# Fitting a nanobody to steroid delta-isomerase

This site on steroid delta-isomerase from Sphingomonas poses a mixed chemical problem. Aromatic and aliphatic side chains lie among carboxylates, hydroxyls and exposed loop backbone, so a binder has to cover greasy surface while leaving the polar groups a partner or access to water. The binder here is a nanobody (VHH). Every structure and outcome below is computed, and none is measured.

Target sequence: MPNPEKMIAAVHAYIAAFDAGDPDAVAALYAENATCEDPIGTPQHHGREAIRAFYTESMKTGAKLKLEGPIRVAGDYAVFPFSVNLHYEGSDKRIDVIDTFKFDDNDHVIEMKAYWGQINMHGF

Starting nanobody: QVQLVESGGGLVQAGGSLTLSCVASGRTSSIYHMGWFRQAPGKEREFVAAIMWGVDNTNYADSVKGRFTISRDDAKNTVYLQMNSLKPEETAVYYCAARKNYLLSRDEKGYDYWGQGTQVTVSS

Modelled complex:
Amino acid sequence: MPNPEKMIAAVHAYIAAFDAGDPDAVAALYAENATCEDPIGTPQHHGREAIRAFYTESMKTGAKLKLEGPIRVAGDYAVFPFSVNLHYEGSDKRIDVIDTFKFDDNDHVIEMKAYWGQINMHGF
Amino acid sequence: QVQLVESGGGLVQAGGSLTLSCVASGRTSSIYHMGWFRQAPGKEREFVAAIMWGVDNTNYADSVKGRFTISRDDAKNTVYLQMNSLKPEETAVYYCAARKNYLLSRDEKGYDYWGQGTQVTVSS
Repeated sequence: MPNPEKMIAAVHAYIAAFDAGDPDAVAALYAENATCEDPIGTPQHHGREAIRAFYTESMKTGAKLKLEGPIRVAGDYAVFPFSVNLHYEGSDKRIDVIDTFKFDDNDHVIEMKAYWGQINMHGF
Repeated sequence: QVQLVESGGGLVQAGGSLTLSCVASGRTSSIYHMGWFRQAPGKEREFVAAIMWGVDNTNYADSVKGRFTISRDDAKNTVYLQMNSLKPEETAVYYCAARKNYLLSRDEKGYDYWGQGTQVTVSS
């Protein structure tokens, strides 16, 4: 079973990595063979290298993440609400997101899913 | 890394319809959006429509809203632009473009890959 305190710490590290613009820090949270689906319904990124490439691209916008409520921990999952905030193409933009992180027994994220759609996008 | 090939251009009478296709090949797993731009003679290239892969998050230029429909076939790595009620001023070279970032962009500078274009001519 993954450690709940390490699961919570990983969520905070994820958010801090965006503050730092550091895709390597995000990739390090993931297991080698992890998957990332962001948003839900889009093709999954398989493996740490594809995941690193995804965050490298996403961080080019200068997006910052803000935790919007308590992190829920149940079993091997952490589930948390946050906002993506950025100034892009002349205006302030925001996306309201819920992520689920599933952890393995080594406290690495093995599966990530991000829940957001067009109705959650503001200023676009 | 990604190649985009447009097809379906041609001559059509005003008020008529035309469907453009764009097939993506190569490292397409990194693509979040595909879209269409157009460039009329003597004009700047302008945004027409875009769609996110895997989901139906769409965006349209105001001038085509209600007449044009963008759609996708994920299995074929293909995006379609259905153009109805065509006007002579919509005569242009239409370009397919692809974007690696999950944020939708209406700016041509936000697109990473481009096709060579397909001519659409709308006659009076």

Numbering runs sequentially along each chain, with no antibody scheme. At the start, the binder's CDR1 places Y32 against target D38, H45 and F54. CDR2 covers target P39, G41, T42, W116 and Q118, while CDR3 reaches from the target helix carrying F54 and E57 across to Y88 and E89. Each step mutates the template, meaning the best design so far, and is compared with it.

## Step 1: Y102Q

Y102Q, in CDR3, is superior by the score and enters the template. The tyrosine rests against target F54, S58 and W116. Glutamine stays in contact with both aromatic rings and forms a hydrogen bond to S58, while binder N57 gains one to the backbone of target Q118. The likely explanation is that a slimmer, flexible amide can satisfy the serine hydroxyl and still cover the rings beside it.

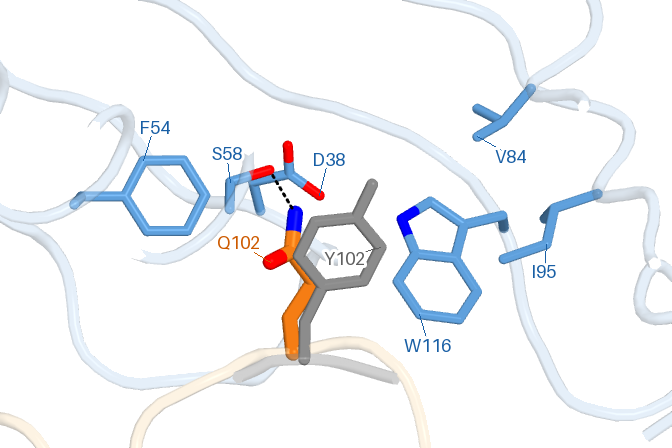
Y102Q, with the old side chain in gray, the new one in orange and target residues, including F54, S58 and W116, in blue. These views use one predicted model apiece and draw its polar contacts as dashes; the description keeps to bonds found in a majority of the models.

## Step 2: D107L

D107L, also in CDR3, comes out level with the template and is not kept. The aspartate touches target E89, bringing two negative charges together. Leucine preserves the contact without the charge, but binder N57 loses its bond to the target Q118 backbone. Either the repulsion costs little, or that loss offsets the relief.

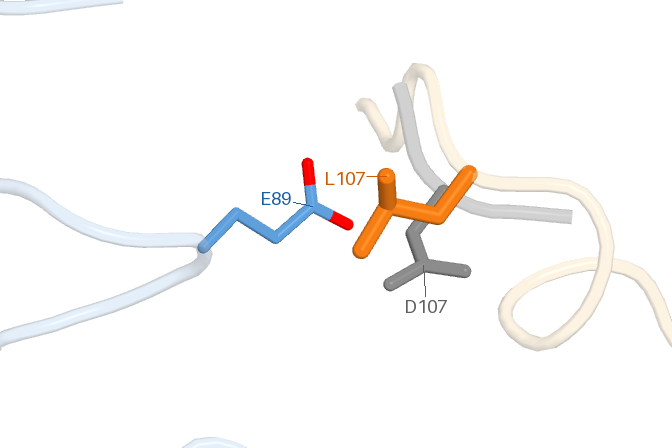
D107L beside target E89.

## Step 3: D107S

With D107S the score is essentially unchanged, so aspartate stays. Serine also touches target E89, this time with no contact lost elsewhere. Two quite different neutral residues fail to help, which suggests that the like-charge pair is a minor burden, perhaps because water screens it.

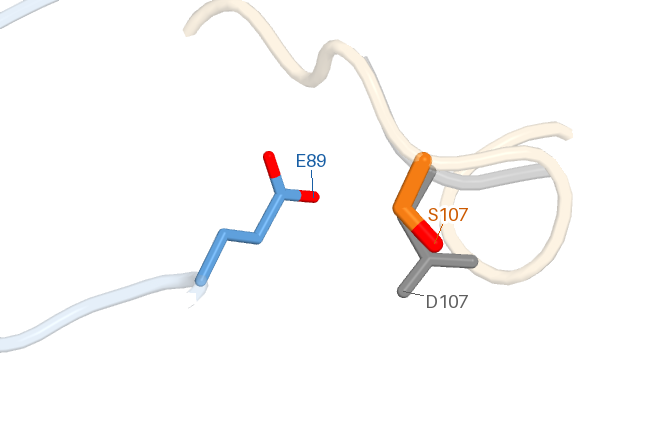
D107S beside target E89.

## Step 4: N57F

By the score, N57F in CDR2 is superior, and it is carried forward. Asparagine contacts only target Q118, lying against it and bonding to its backbone. Phenylalanine gives up that hydrogen bond but spreads over target W116, G117 and Q118. Glycine leaves the backbone accessible to a flat ring, and the extra buried surface probably outweighs the lost bond.

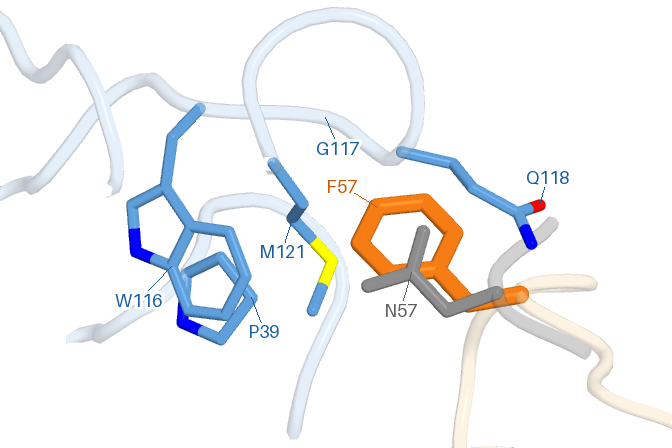
N57F with target W116, G117 and Q118, along with P39 and M121.

## Step 5: Q102Y

The reversion Q102Y is inferior by the score, and glutamine remains. Tyrosine again lies against target F54, S58 and W116 without the hydrogen bond to S58. This agrees with step 1 and shows that the preference holds with binder F57 in place.

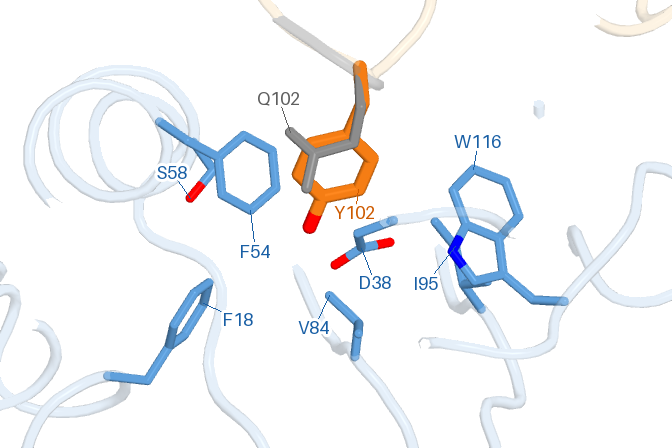
Q102Y among target residues including D38, F54, S58 and W116.

## Step 6: R99Y

R99Y, in CDR3, scores as inferior and is dropped. Arginine hydrogen bonds to target Y88, whereas the new tyrosine finds no lasting contact with the target. A long, flexible donor can apparently reach a partner that a rigid ring cannot.

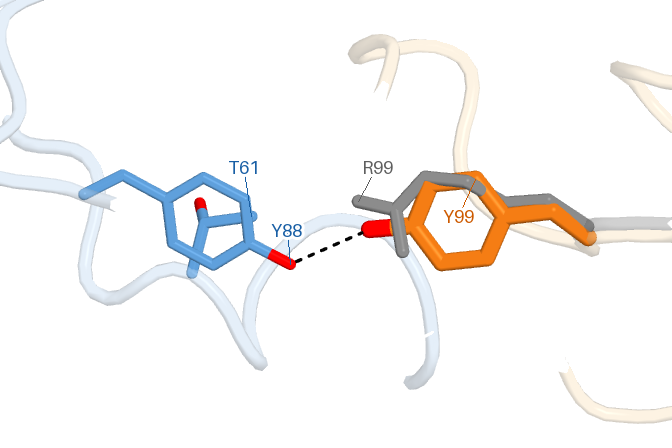
R99Y with target T61 and Y88.

## Step 7: Y32K

The CDR1 mutation Y32K is inferior by the score, so tyrosine stays. The tyrosine hydrogen bonds to target H45 and the D38 backbone, with its ring against T42, H45 and F54. Lysine makes both bonds but loses T42, and a new contact between binder W53 and target P43 does not compensate. The ring's breadth and rigidity probably matter, and partly burying a charge may add a cost.

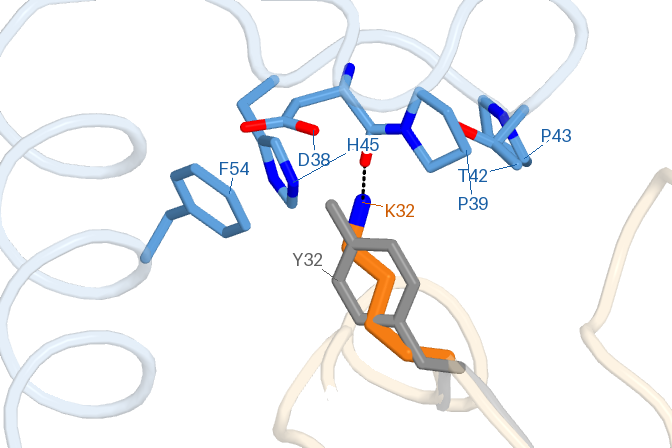
Y32K near target D38, T42, P43, H45 and F54.

## Step 8: G54K+D56Q

G54K+D56Q, both in CDR2, ties with the template, which stays as it is. Before and after, binder position 54 only grazes target G41, and position 56 only grazes target Q118. Both sit at the rim, which may explain why a sizeable change in charge has no net effect.

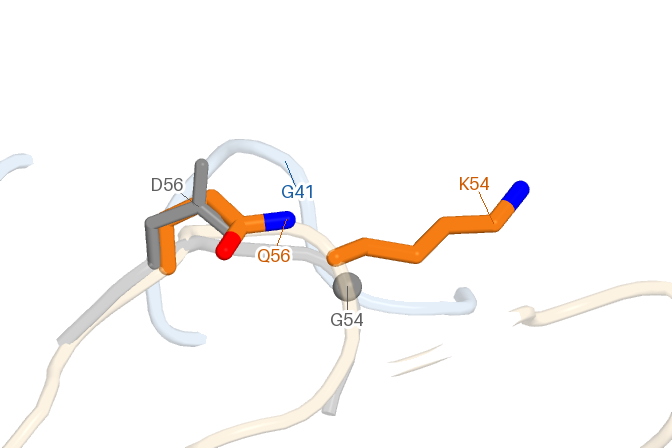
G54K+D56Q with target G41.

## Step 9: G54L

G54L proves inferior by the score and is discarded. Where glycine just brushes target G41, leucine settles against target P43, so the contacts do not explain the decline. Losing glycine's backbone freedom is not a sufficient explanation either, since lysine is tolerated here in step 8, at least alongside D56Q.

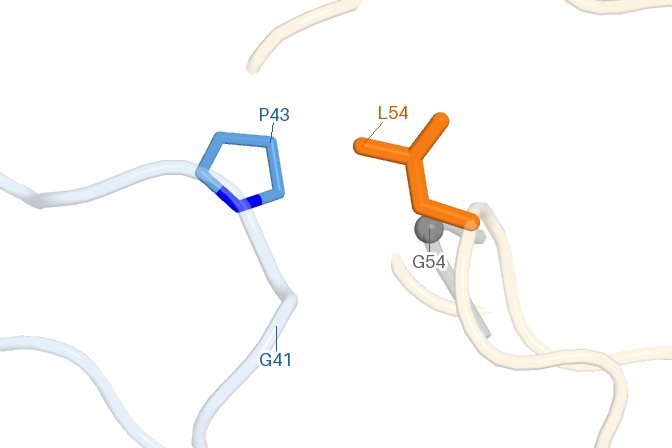
G54L with target G41 and P43.

## Step 10: H33T+Q102Y

H33T+Q102Y is far inferior by the score, and neither mutation is kept. The complex can no longer be modelled reliably, so there are no new contacts to read. In the template, binder H33 in CDR1 has no persistent target contact, while Q102 bonds to target S58. Q102Y alone is harmful but less so, which implicates H33T or the combination. The histidine might support the shape of the binding loops from within the nanobody.

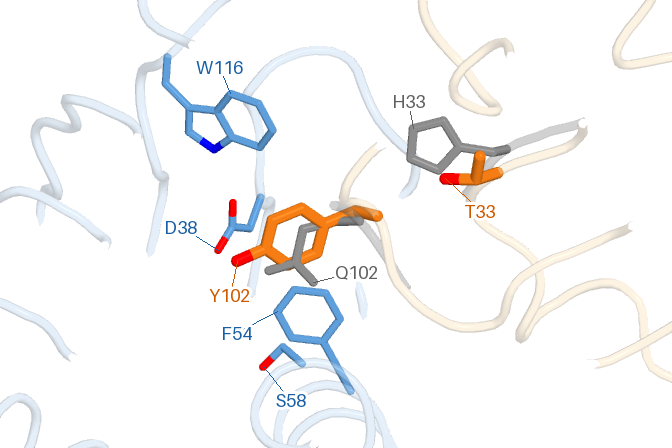
H33T+Q102Y with target D38, F54, S58 and W116.

## Step 11: T58D+D112V

The pair T58D+D112V gives a design that is inferior by the score, leaving the template unchanged. Binder position 58 in CDR2 bonds to target Q118 through its own backbone, so that bond survives. In CDR3, valine removes a negative charge near target E57 but makes no stable contact. Elsewhere, binder W53 meets target P43 and binder D107 comes away from target E89. The cost cannot be assigned to either mutation, though once more a design with one less like-charge pair is no better.

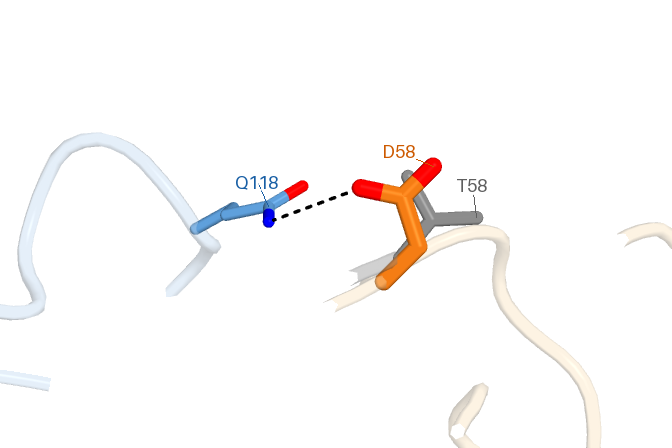
T58D beside target Q118.

## Step 12: Y32F

Y32F is inferior by the score and is not adopted. The ring still sits against target T42, H45 and F54, but without the hydroxyl both hydrogen bonds, to H45 and the D38 backbone, disappear. Binder Q102 gains a bond to target D38, while binder D107 loses contact with target E89. Together with step 7, this suggests that position 32 needs both parts of tyrosine, since lysine supplies the bonds, phenylalanine supplies the ring, and neither suffices.

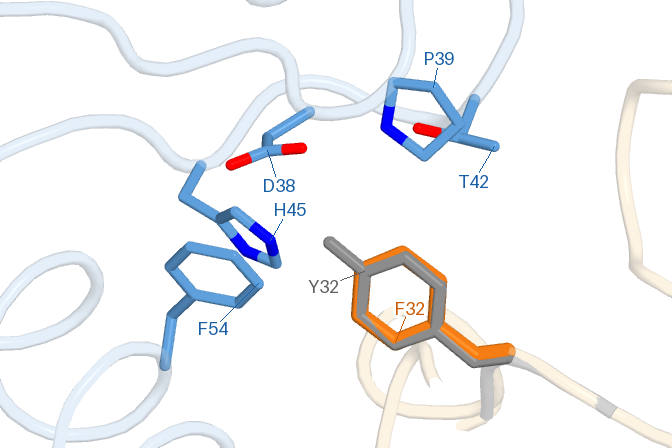
Y32F with target D38, P39, T42, H45 and F54.

## Step 13: M52F+W53N

By the score, the CDR2 pair M52F+W53N is inferior, and it is set aside. Methionine fits against target P39, T42 and W116, whereas phenylalanine loses T42. Binder W53 skims target T42 and P43, and asparagine skims only T42. The bond from binder Q102 to target D38 appears again without rescuing the design. Flexible methionine may follow this surface better than a ring does, but the loss of tryptophan could matter too.

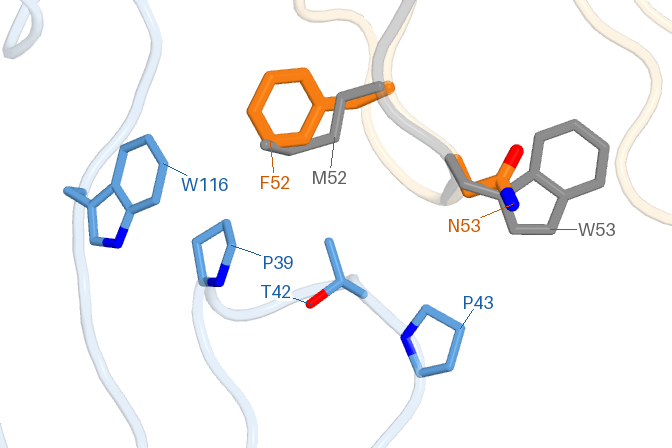
M52F+W53N with target P39, T42, P43 and W116.

## Step 14: L103V+D107R

L103V+D107R, both in CDR3, is superior by the score and becomes the template. Valine keeps leucine's contacts with target T61, L86 and F124 and adds Y88. Arginine puts a positive charge next to target E89 and hydrogen bonds to its backbone. Meanwhile, binder Q102 gains the bond to target D38 and leaves W116.

Steps 2 and 3 suggest that simply removing the aspartate is not the reason. The new backbone bond, the opposite charge and the fit of valine are all plausible contributors, but neither mutation is tested alone.

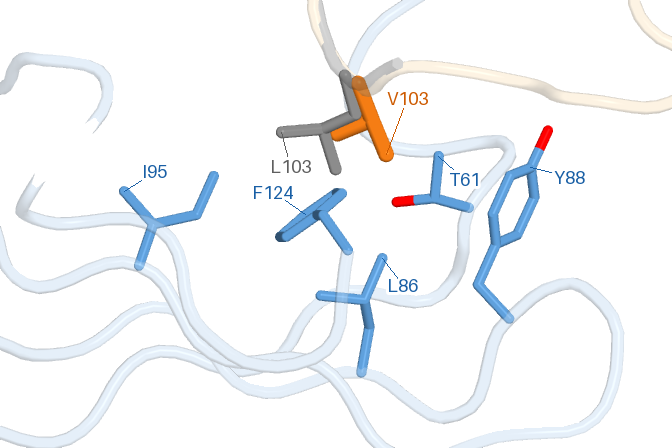
L103V among target T61, L86, Y88, I95 and F124.

## Step 15: R106N+R107I

R106N+R107I turns out inferior by the score, so both CDR3 arginines stay. Binder position 106 keeps its main-chain hydrogen bond to target E89. Isoleucine at 107 still touches E89, but its side chain cannot bond to that residue's backbone. Binder Q102 also loses its bond to target D38, and binder V103 loses target L86. Removing two positive charges beside a glutamate may loosen the whole loop, although the two mutations cannot be separated.

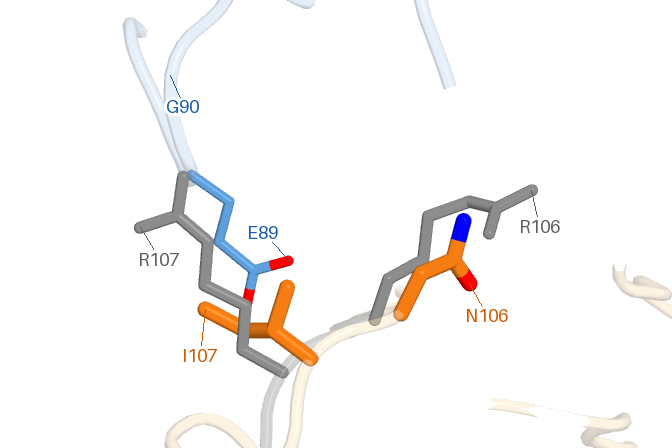
R106N+R107I with target E89 and G90.

## The resulting design

The best design is the one from step 14, carrying N57F+Y102Q+L103V+D107R. It is far superior to the start by the score, and its interface is predicted with confidence.

Final nanobody: QVQLVESGGGLVQAGGSLTLSCVASGRTSSIYHMGWFRQAPGKEREFVAAIMWGVDFTNYADSVKGRFTISRDDAKNTVYLQMNSLKPEETAVYYCAARKNQVLSRREKGYDYWGQGTQVTVSS

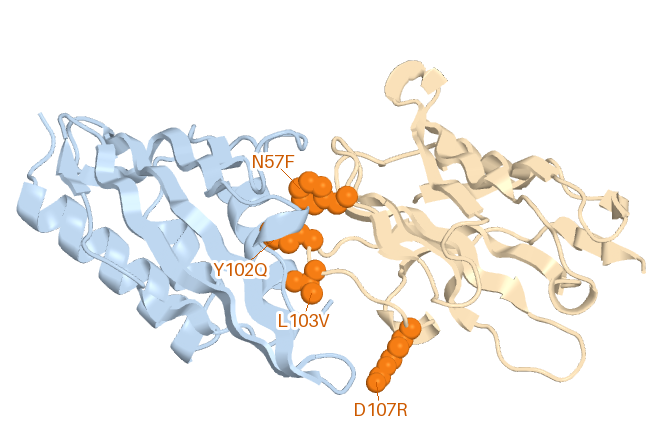
The whole final complex, with the target in pale blue, the binder in pale orange and the side chains that differ from the start as orange spheres.

## What this target wants from a binder

In CDR1, the predictions favor tyrosine at 32, with a ring to cover target T42, H45 and F54 and a hydroxyl to bond with H45 and the D38 backbone. In CDR2, they favor an aromatic ring at 57 over target W116 to Q118, alongside the retained M52 and V55 on the target's P39 to T42 loop and the backbone bond from binder T58.

In CDR3, they favor a long donor at 99 for target Y88 and glutamine at 102 for target S58 and D38. Compact, hydrophobic V103 is favored as a pair with R107, which joins binder S105 and R106 around target E89. Binder K100 and N101 engage target E57, and binder L104 touches target F124, though none of these three is varied.

The predictions argue against tyrosine at binder positions 99 or 102, leucine at 54, and giving up either the ring or the hydroxyl at 32. They also disfavor M52F+W53N, T58D+D112V, R106N+R107I and especially H33T+Q102Y. Merely neutralizing a like charge or swapping polar groups at the rim brings no predicted gain. Each improvement comes with a new hydrogen bond or broader packing at a position already touching the target.